# A nanobody against SrrA

The site on SrrA, a transcriptional regulatory protein from Nocardioides, posed a mixed chemical problem. A helix and the neighboring strand presented leucine and alanine side chains amid acidic residues and arginines, so a binder had to cover a nonpolar patch while accommodating the charges around it.

Target sequence, possibly a single domain of the protein: MPTVLIVDDDDDVRMVTSLSLSRVGGWDVLEASRGREAIDLARAAQPDAILLDLMMPEMDGITAFGLLQEDAATRHIPVILLTAKSRVGATQPWDGLAVAGVLAKPFSPMQLPGDVAALLGWETT

Starting nanobody (VHH): EVQLVESGGGLVQTGDSLRLSCAASGSTFGIRSMAWFRQAPGKQRELVARVQKDGNIGYADFAKVRFTISRDTAKQTVYLQMSSLRPEDTAVYYCAVIKPTRLYWGQGTQVTVSS

Predicted starting complex, target first:
Amino acid sequence: MPTVLIVDDDDDVRMVTSLSLSRVGGWDVLEASRGREAIDLARAAQPDAILLDLMMPEMDGITAFGLLQEDAATRHIPVILLTAKSRVGATQPWDGLAVAGVLAKPFSPMQLPGDVAALLGWETT
Amino acid sequence: EVQLVESGGGLVQTGDSLRLSCAASGSTFGIRSMAWFRQAPGKQRELVARVQKDGNIGYADFAKVRFTISRDTAKQTVYLQMSSLRPEDTAVYYCAVIKPTRLYWGQGTQVTVSS
Repeated sequence: MPTVLIVDDDDDVRMVTSLSLSRVGGWDVLEASRGREAIDLARAAQPDAILLDLMMPEMDGITAFGLLQEDAATRHIPVILLTAKSRVGATQPWDGLAVAGVLAKPFSPMQLPGDVAALLGWETT
Repeated sequence: EVQLVESGGGLVQTGDSLRLSCAASGSTFGIRSMAWFRQAPGKQRELVARVQKDGNIGYADFAKVRFTISRDTAKQTVYLQMSSLRPEDTAVYYCAVIKPTRLYWGQGTQVTVSS
């Protein structure tokens, strides 16, 4: 059973995402509301994947991703960025980054586990 | 909520040993893992060692040889045995627990290693 770390500063979004992955996806979940907390949790718990909100106070998702990549203990953990849909056809702040994928918010709680699994190459049931 | 109390820090000389303790109390149901982190002045906080509920243990590279983590599940207490201490081990050492989805921290205990 995969463990997924969910990182989002919005309490409601984080709760919905957590329930989606745990109840609909059947996965184990960890939660962080800030980038530093996420890095500490990733080091301590070694999740199988990280869903990482792009826009967070203190440390944005791009900075947090960079720090995860710098540490040998966490650089192998696939990261999916979560972003608010706001741009069409423009260059993105994640261009050139080795993320596993990008998902737009808002997302369907019923579809989210399947979308995550597809980006990660995980088998769904 | 869960409360974490660290003890055992102090001023020691290069080559000394110290044993840190961290007792979890209050709302301790659902603790899945316990860990030690450290933060030296001006540096980022870093993992030292972790122990999972199932007994799985992990160490940071700098800790693998000189430090040993252990857990007394009956007392909800985690220990860090530190041997052959060096000045670069000087830091505030923090106990942390994962319960069940979030990370919680103790207040920290200072370890200072003089040459």

Nothing here was measured: all structures and binding outcomes were computed predictions. Residues are numbered sequentially along each chain, not by an antibody scheme.

In the starting model, the binder's CDR3 ran along target strand residues Val29 to Glu31 and reached onto the helix at Leu41. Binder framework residues Phe37, Arg45, Leu47 and Trp105 met that helix around Asp40, Arg43 and Ala44, and Arg32 in CDR1 formed a salt bridge with target Asp28. This design was the first running best. All mutations were in the binder.

## L103M

Leu103 in CDR3 packed against target Asp40 and Leu41. When L103M was introduced into the running best, predicted binding held about steady, and leucine stayed. Methionine touched the same residues, with some rearrangement of contacts nearby, suggesting that another nonpolar side chain of similar size could do the job.

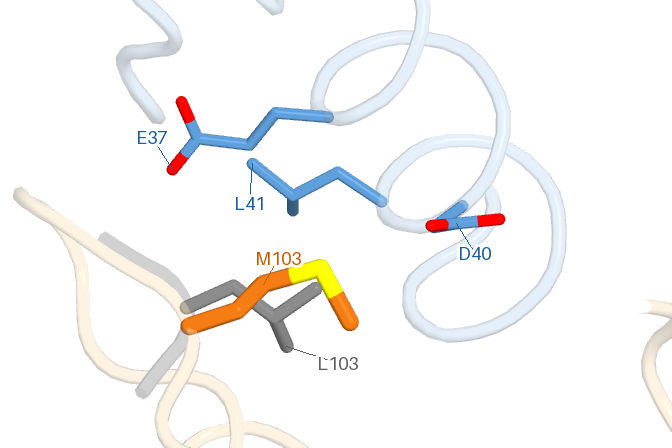
L103M beside target Glu37, Asp40 and Leu41, with the old side chain gray, the new one orange and target residues blue. Each close-up shows one of several predicted models, with close polar atoms joined by dashes; some don't hold up in repeat predictions, and the text doesn't count them.

## L103S

The same leucine, lying over target Asp40 and Leu41, was changed to serine. The complex bearing L103S was predicted to be looser than with the running best, and the mutation was dropped. Serine only grazed target Glu37 and Leu41. The surrounding contacts shifted just as they had with methionine, so the loss of nonpolar bulk was the likelier cause.

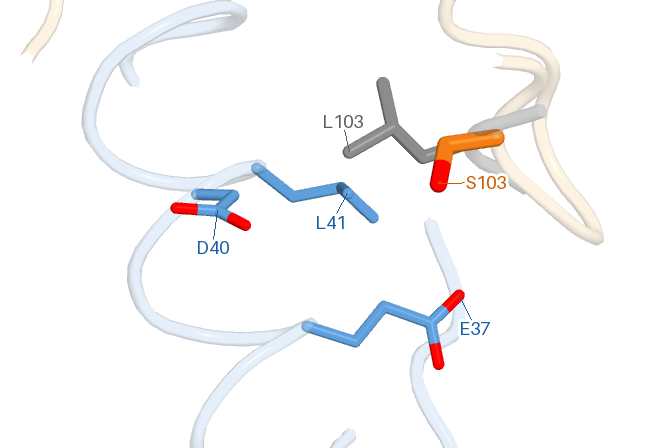
L103S beside target Glu37, Asp40 and Leu41.

## I98L

Ile98 in CDR3 rested on Leu41 and Ala45 of the target helix. Judged against the running best, the I98L variant's predicted hold was far looser, and it was discarded. The model could not place the binder reliably, so no new contacts could be read. Leucine has the same volume as isoleucine but branches farther from the backbone, which suggested that shape mattered here.

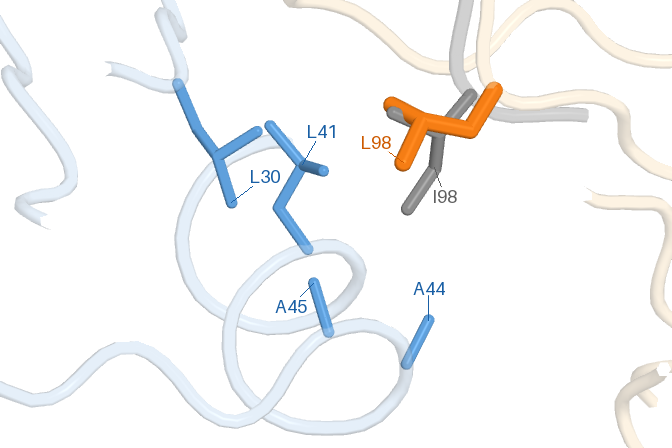
I98L beside target Leu30, Leu41, Ala44 and Ala45.

## I98V

Valine next replaced Ile98 at its contact with target Leu41 and Ala45. When I98V was introduced, predicted binding improved, and this variant became the running best. Valine kept that packing. Binder Ser33 gained a hydrogen bond to the backbone of target Ala44, while binder Arg102 lost one to the target's own Ser33. Keeping the beta branch while shedding a carbon may have let the binder settle more comfortably against the helix.

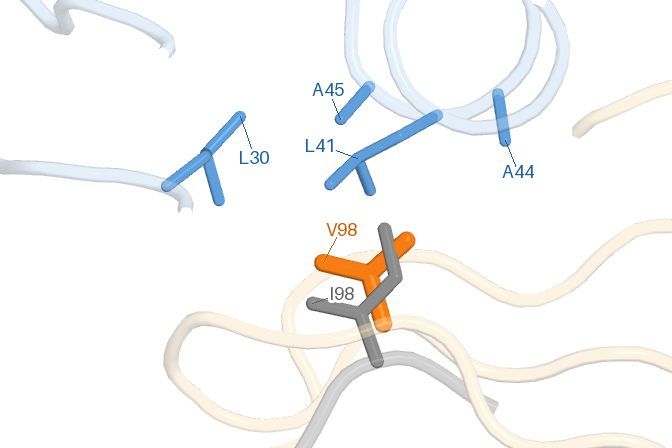
I98V beside target Leu30, Leu41, Ala44 and Ala45.

## S33W

Binder Ser33 in CDR1 now hydrogen-bonded to the backbone of target Ala44. The complex bearing S33W was expected to be looser than with the running best, so serine remained. Tryptophan packed on target Ala45, and binder Arg45 and Arg50 gained hydrogen bonds to the target backbone. However, binder Gln52 and Val98 lost their contacts with Ala45. The large ring probably displaced its neighbors from the end of the helix.

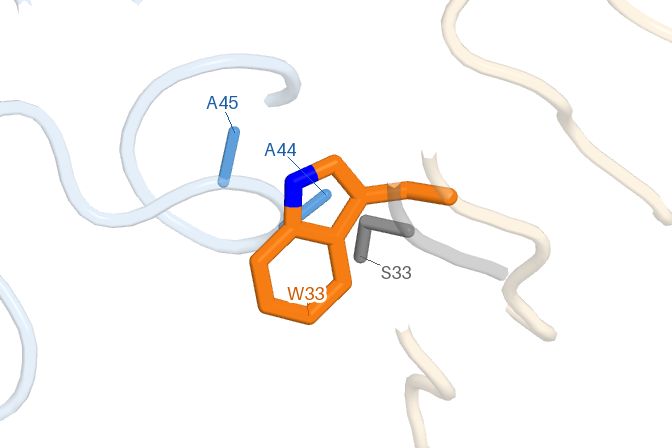
S33W beside target Ala44 and Ala45.

## R50N and Q52V

In CDR2, Arg50 packed on target Ala44 and Gln46, and Gln52 hydrogen-bonded to the backbone of target Ala45. Judged against the running best, the variant with R50N and Q52V had a much looser predicted hold, and neither mutation was kept. Asn50 packed on Ala44 and bonded to its backbone but no longer reached Gln46, while Val52 scarcely met Ala44. Shortening both side chains may have left the end of the helix poorly covered, though their effects could not be separated.

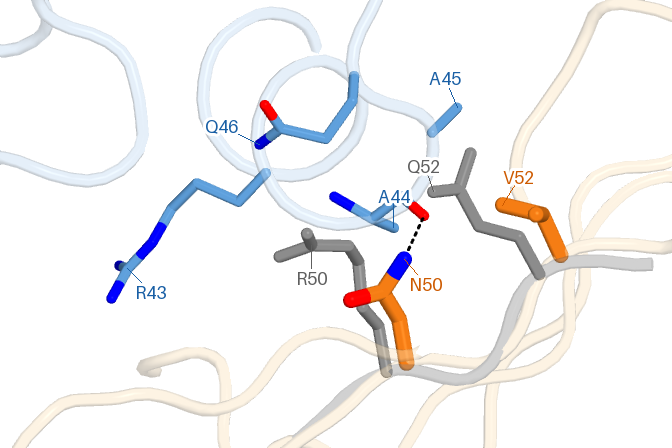
R50N and Q52V beside target Arg43, Ala44, Ala45 and Gln46.

## Q52L and P100K

This variant changed Gln52, with its hydrogen bond to the target Ala45 backbone, and CDR3 Pro100, which only brushed target Val29 and Leu30. When Q52L and P100K were introduced, predicted binding improved, and both entered the running best. Leu52 packed on target Ala45 and Gln46, while Lys100 stayed as peripheral as the proline. The new packing offered a plausible reason, but removing proline could also have relaxed the loop, and neither mutation was tested alone.

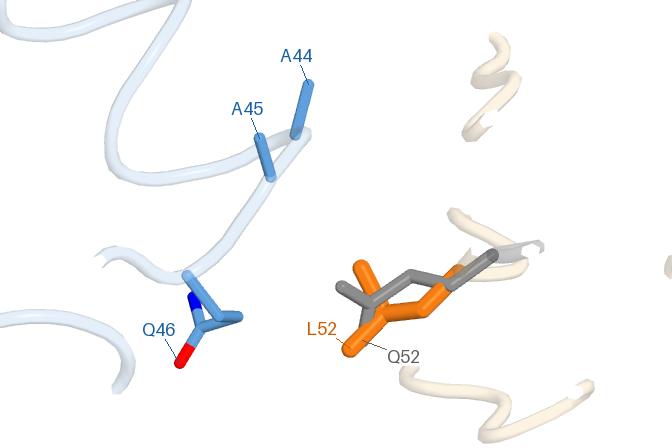
Q52L beside target Ala44, Ala45 and Gln46.

## S33G and R50E

By this point binder Ser33 made only slight contact with target Ala44, while Arg50 still lay against Ala44 and Gln46. The complex bearing S33G and R50E was predicted to be far looser than with the running best, and the pair was dropped. No dependable binding geometry emerged. Reversing the charge at position 50 near an acidic surface could have hurt, as could the added flexibility of glycine.

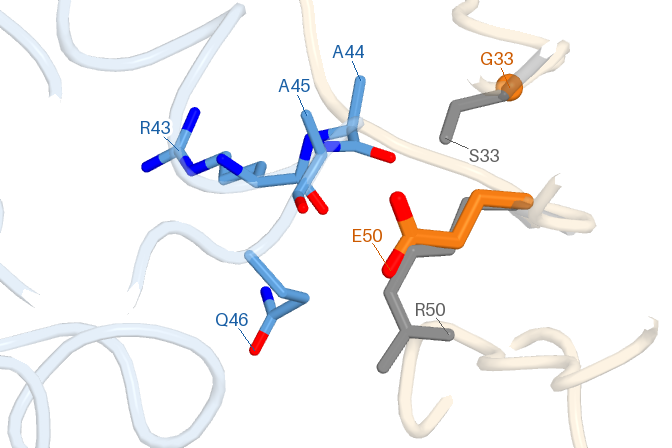
R50E and S33G, laid onto the earlier design's pose, beside target Arg43, Ala44, Ala45 and Gln46.

## S33D

Binder Ser33, still at the fringe of target Ala44, was changed to aspartate. Judged against the running best, the S33D variant's predicted hold was firmer, and it became the new running best. Asp33 packed on target Ala45, and binder Arg32 and Lys53 gained salt bridges to target Asp28, restoring the starting contact in the case of Arg32. The benefit may have been indirect, with the short acidic side chain helping to position these basic neighbors.

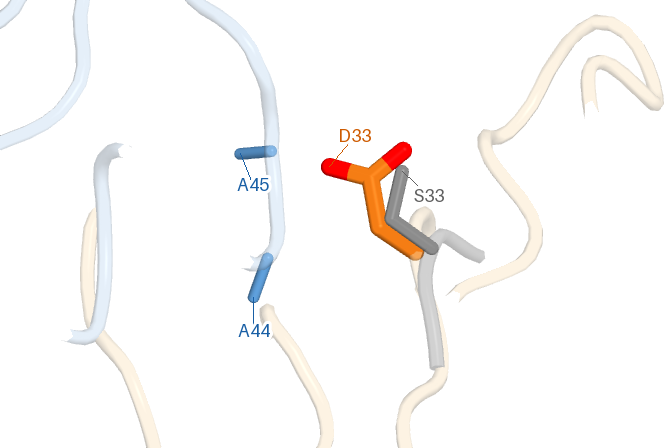
S33D beside target Ala44 and Ala45.

## V98M

Val98 in CDR3 packed on target Leu41. When V98M was introduced, predicted binding declined sharply, and valine was retained. Methionine still touched Leu41, but binder Asp33 lost its packing on target Ala45 and binder Arg32 its salt bridge to target Asp28. The longer chain probably pushed CDR1 out of place. Together with the leucine result, this pointed to a space suited to compact, beta-branched residues.

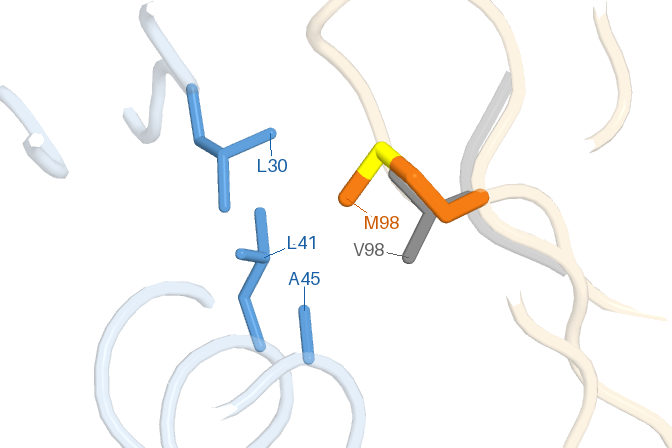
V98M beside target Leu30, Leu41 and Ala45.

## D33Y and R102K

Asp33 packed on target Ala45. Arg102 in CDR3 packed on target Glu31, hydrogen-bonded to its backbone and formed a salt bridge with Glu37, despite lying near the like-charged target Arg14. The complex bearing D33Y and R102K was predicted to be much looser than with the running best, and both were rejected. Tyr33 packed on target Leu30 and Ala45, whereas Lys102 retained only the unfavorable proximity to Arg14. Lysine apparently could not reproduce the reach and bonding of the guanidinium group, although the bulky tyrosine may also have contributed.

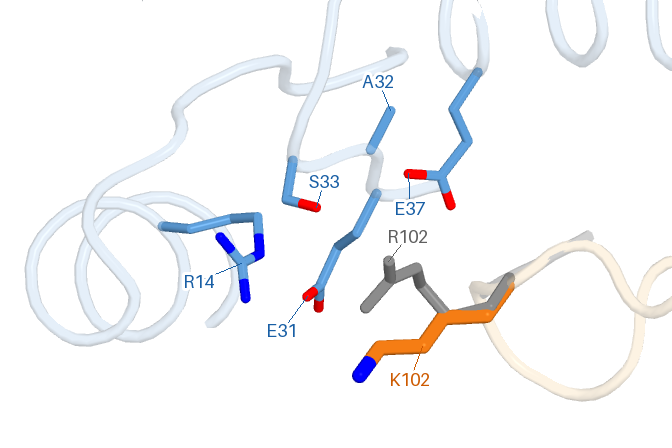
R102K beside target Arg14, Glu31, Ala32, Ser33 and Glu37.

## D33V and L103F

These mutations replaced Asp33, on target Ala45, and Leu103, on target Asp40 and Leu41. Judged against the running best, the variant with D33V and L103F had a far looser predicted hold and was set aside. Both new side chains kept the old contacts and extended to target Ala44. Binder Phe37 lost its packing there, Arg50 traded contact with target Gln46 for a bond to the Ala44 backbone, and Lys53 lost its salt bridge to target Asp28. Crowding around Ala44, loss of the aspartate's charge, or both could have been responsible.

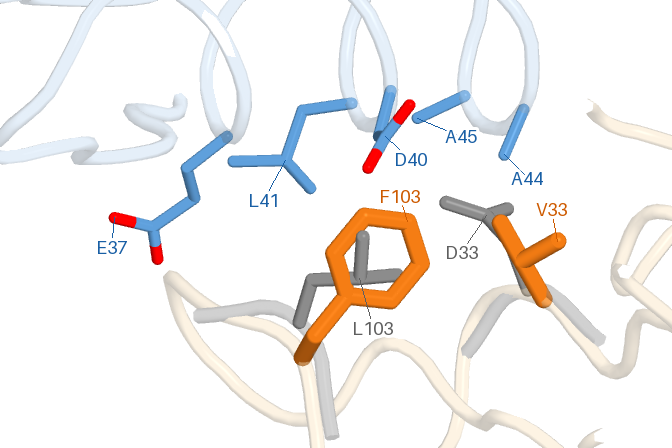
L103F and D33V beside target Glu37, Asp40, Leu41, Ala44 and Ala45.

## R50Q and R102H

Arg50 lay against target Ala44 and Gln46, while Arg102 engaged target Glu31 and Glu37. When R50Q and R102H were introduced, predicted binding fell steeply, and both arginines stayed. Gln50 reached only Ala44, and His102 merely packed on Glu31. Binder Ala35 gained contact with Ala44, but Arg32 lost target Asp28 and Val98 lost target Leu41. The shorter, largely neutral replacements seemed to let the interface shift, with neither separately to blame.

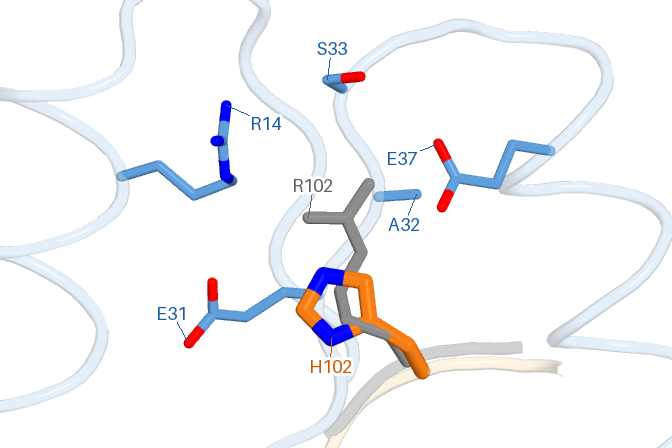
R102H beside target Arg14, Glu31, Ala32, Ser33 and Glu37.

## K53A and R102N

Lys53 in CDR2 formed a salt bridge with target Asp28, as Arg102 did with target Glu37. The complex bearing K53A and R102N was expected to be far looser than with the running best, and it went no further. Its binding mode was too uncertain to interpret. Removing positive charges that faced acidic target residues was a plausible cause, but the share of each mutation was unknown.

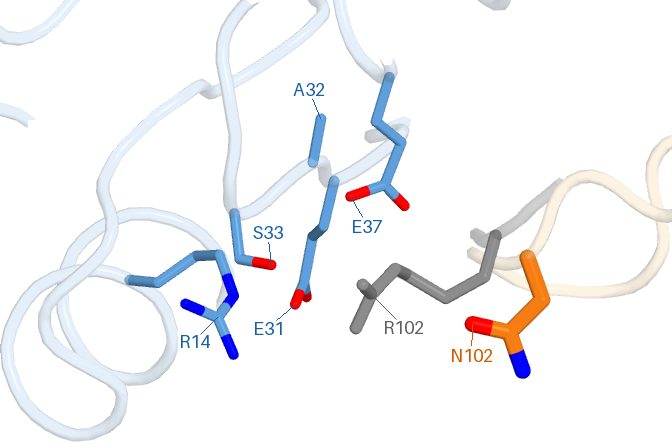
R102N beside target Arg14, Glu31, Ala32, Ser33 and Glu37.

## R50K

Arg50, packed on target Ala44 and Gln46, was changed alone to lysine. Judged against the running best, the R50K variant's predicted hold was much looser, so arginine was kept. The model found no convincing placement for the binder. Since the charge was preserved, arginine's length or flat guanidinium group presumably mattered, although its modest contacts did not explain so large an effect.

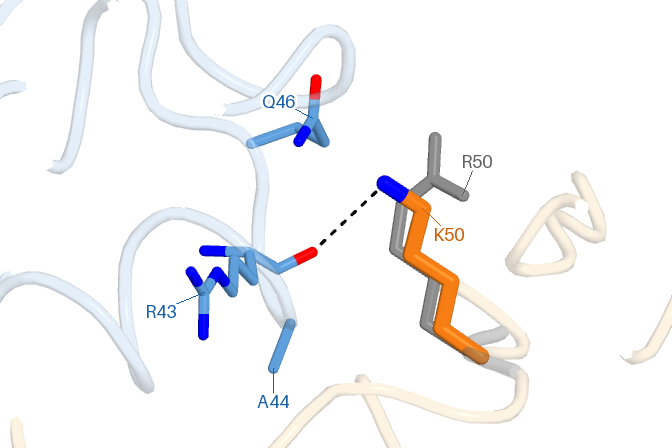
R50K beside target Arg43, Ala44 and Gln46.

## T101V

Thr101 in CDR3 packed along target Val29, Leu30 and Glu31, with a backbone-to-backbone hydrogen bond to Glu31. When T101V was introduced, predicted binding declined, and threonine remained. Valine preserved these contacts. Elsewhere, binder Ala35 gained target Ala44, while Arg32 lost its salt bridge to target Asp28 and Val98 its packing on target Leu41. The threonine hydroxyl may have helped set the loop's shape, but the local contacts gave no direct explanation.

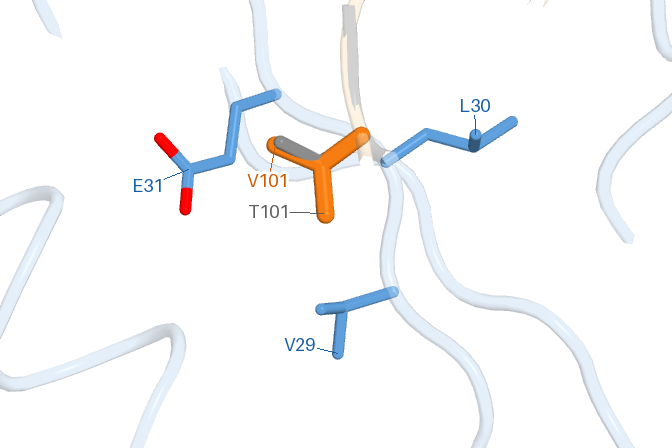
T101V beside target Val29, Leu30 and Glu31.

## R50Y and L103R

Arg50 touched target Ala44 and Gln46, and Leu103 covered target Asp40 and Leu41. The complex bearing R50Y and L103R was predicted to be far looser than with the running best, and neither mutation was adopted. The binder could not be positioned with confidence. Placing a charge over Leu41 may have been costly, but the lysine variant had shown that losing Arg50 could suffice for such a result.

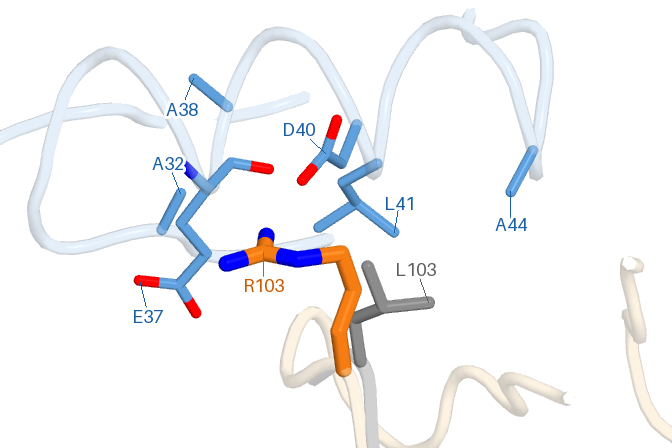
L103R, laid onto the earlier design's pose, beside target Ala32, Glu37, Ala38, Asp40, Leu41 and Ala44.

## The resulting design

The best design overall carried S33D, Q52L, I98V and P100K. It was predicted to bind far better than the starting nanobody, with a confidently modelled interface.

Final sequence: EVQLVESGGGLVQTGDSLRLSCAASGSTFGIRDMAWFRQAPGKQRELVARVLKDGNIGYADFAKVRFTISRDTAKQTVYLQMSSLRPEDTAVYYCAVVKKTRLYWGQGTQVTVSS

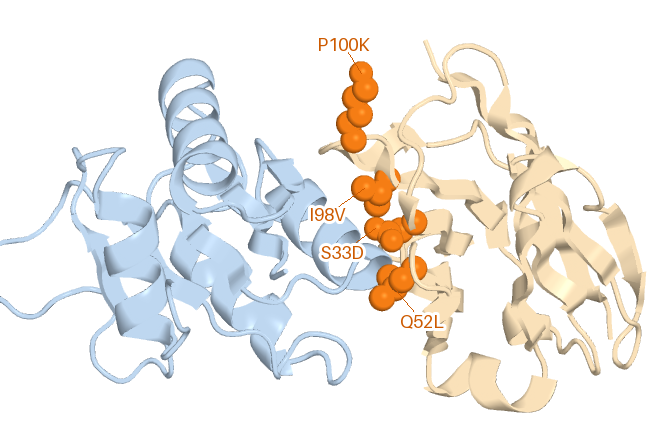
The whole final complex, with the target pale blue, the binder pale orange and the side chains that differ from the start as orange spheres.

## What this target wants from a binder

The predictions favored close-fitting side chains over target Leu41, Ala44 and Ala45. Binder position 98 suited a small beta-branched residue, with valine ahead of isoleucine, and position 103 suited leucine or methionine. Aspartate did best at 33, and leucine at 52 was favored in combination with Lys100. Framework Phe37, Arg45, Leu47 and Trp105 met the target helix but were never varied.

Around that patch, the models favored binder Arg32 and Lys53 facing target Asp28, Thr101 along the target strand, and Arg102 spanning target Glu31 and Glu37. The evidence for Arg102 and Lys53 came only from contacts and paired mutations, and that for Arg32 from contacts alone. Every variant that replaced Arg50 was predicted to bind far worse.

The predictions argued against leucine or methionine at 98, serine at 103, tryptophan at 33, and even the seemingly conservative R50K and T101V. On this surface, they favored matching a side chain's shape as well as its charge or hydrophobicity.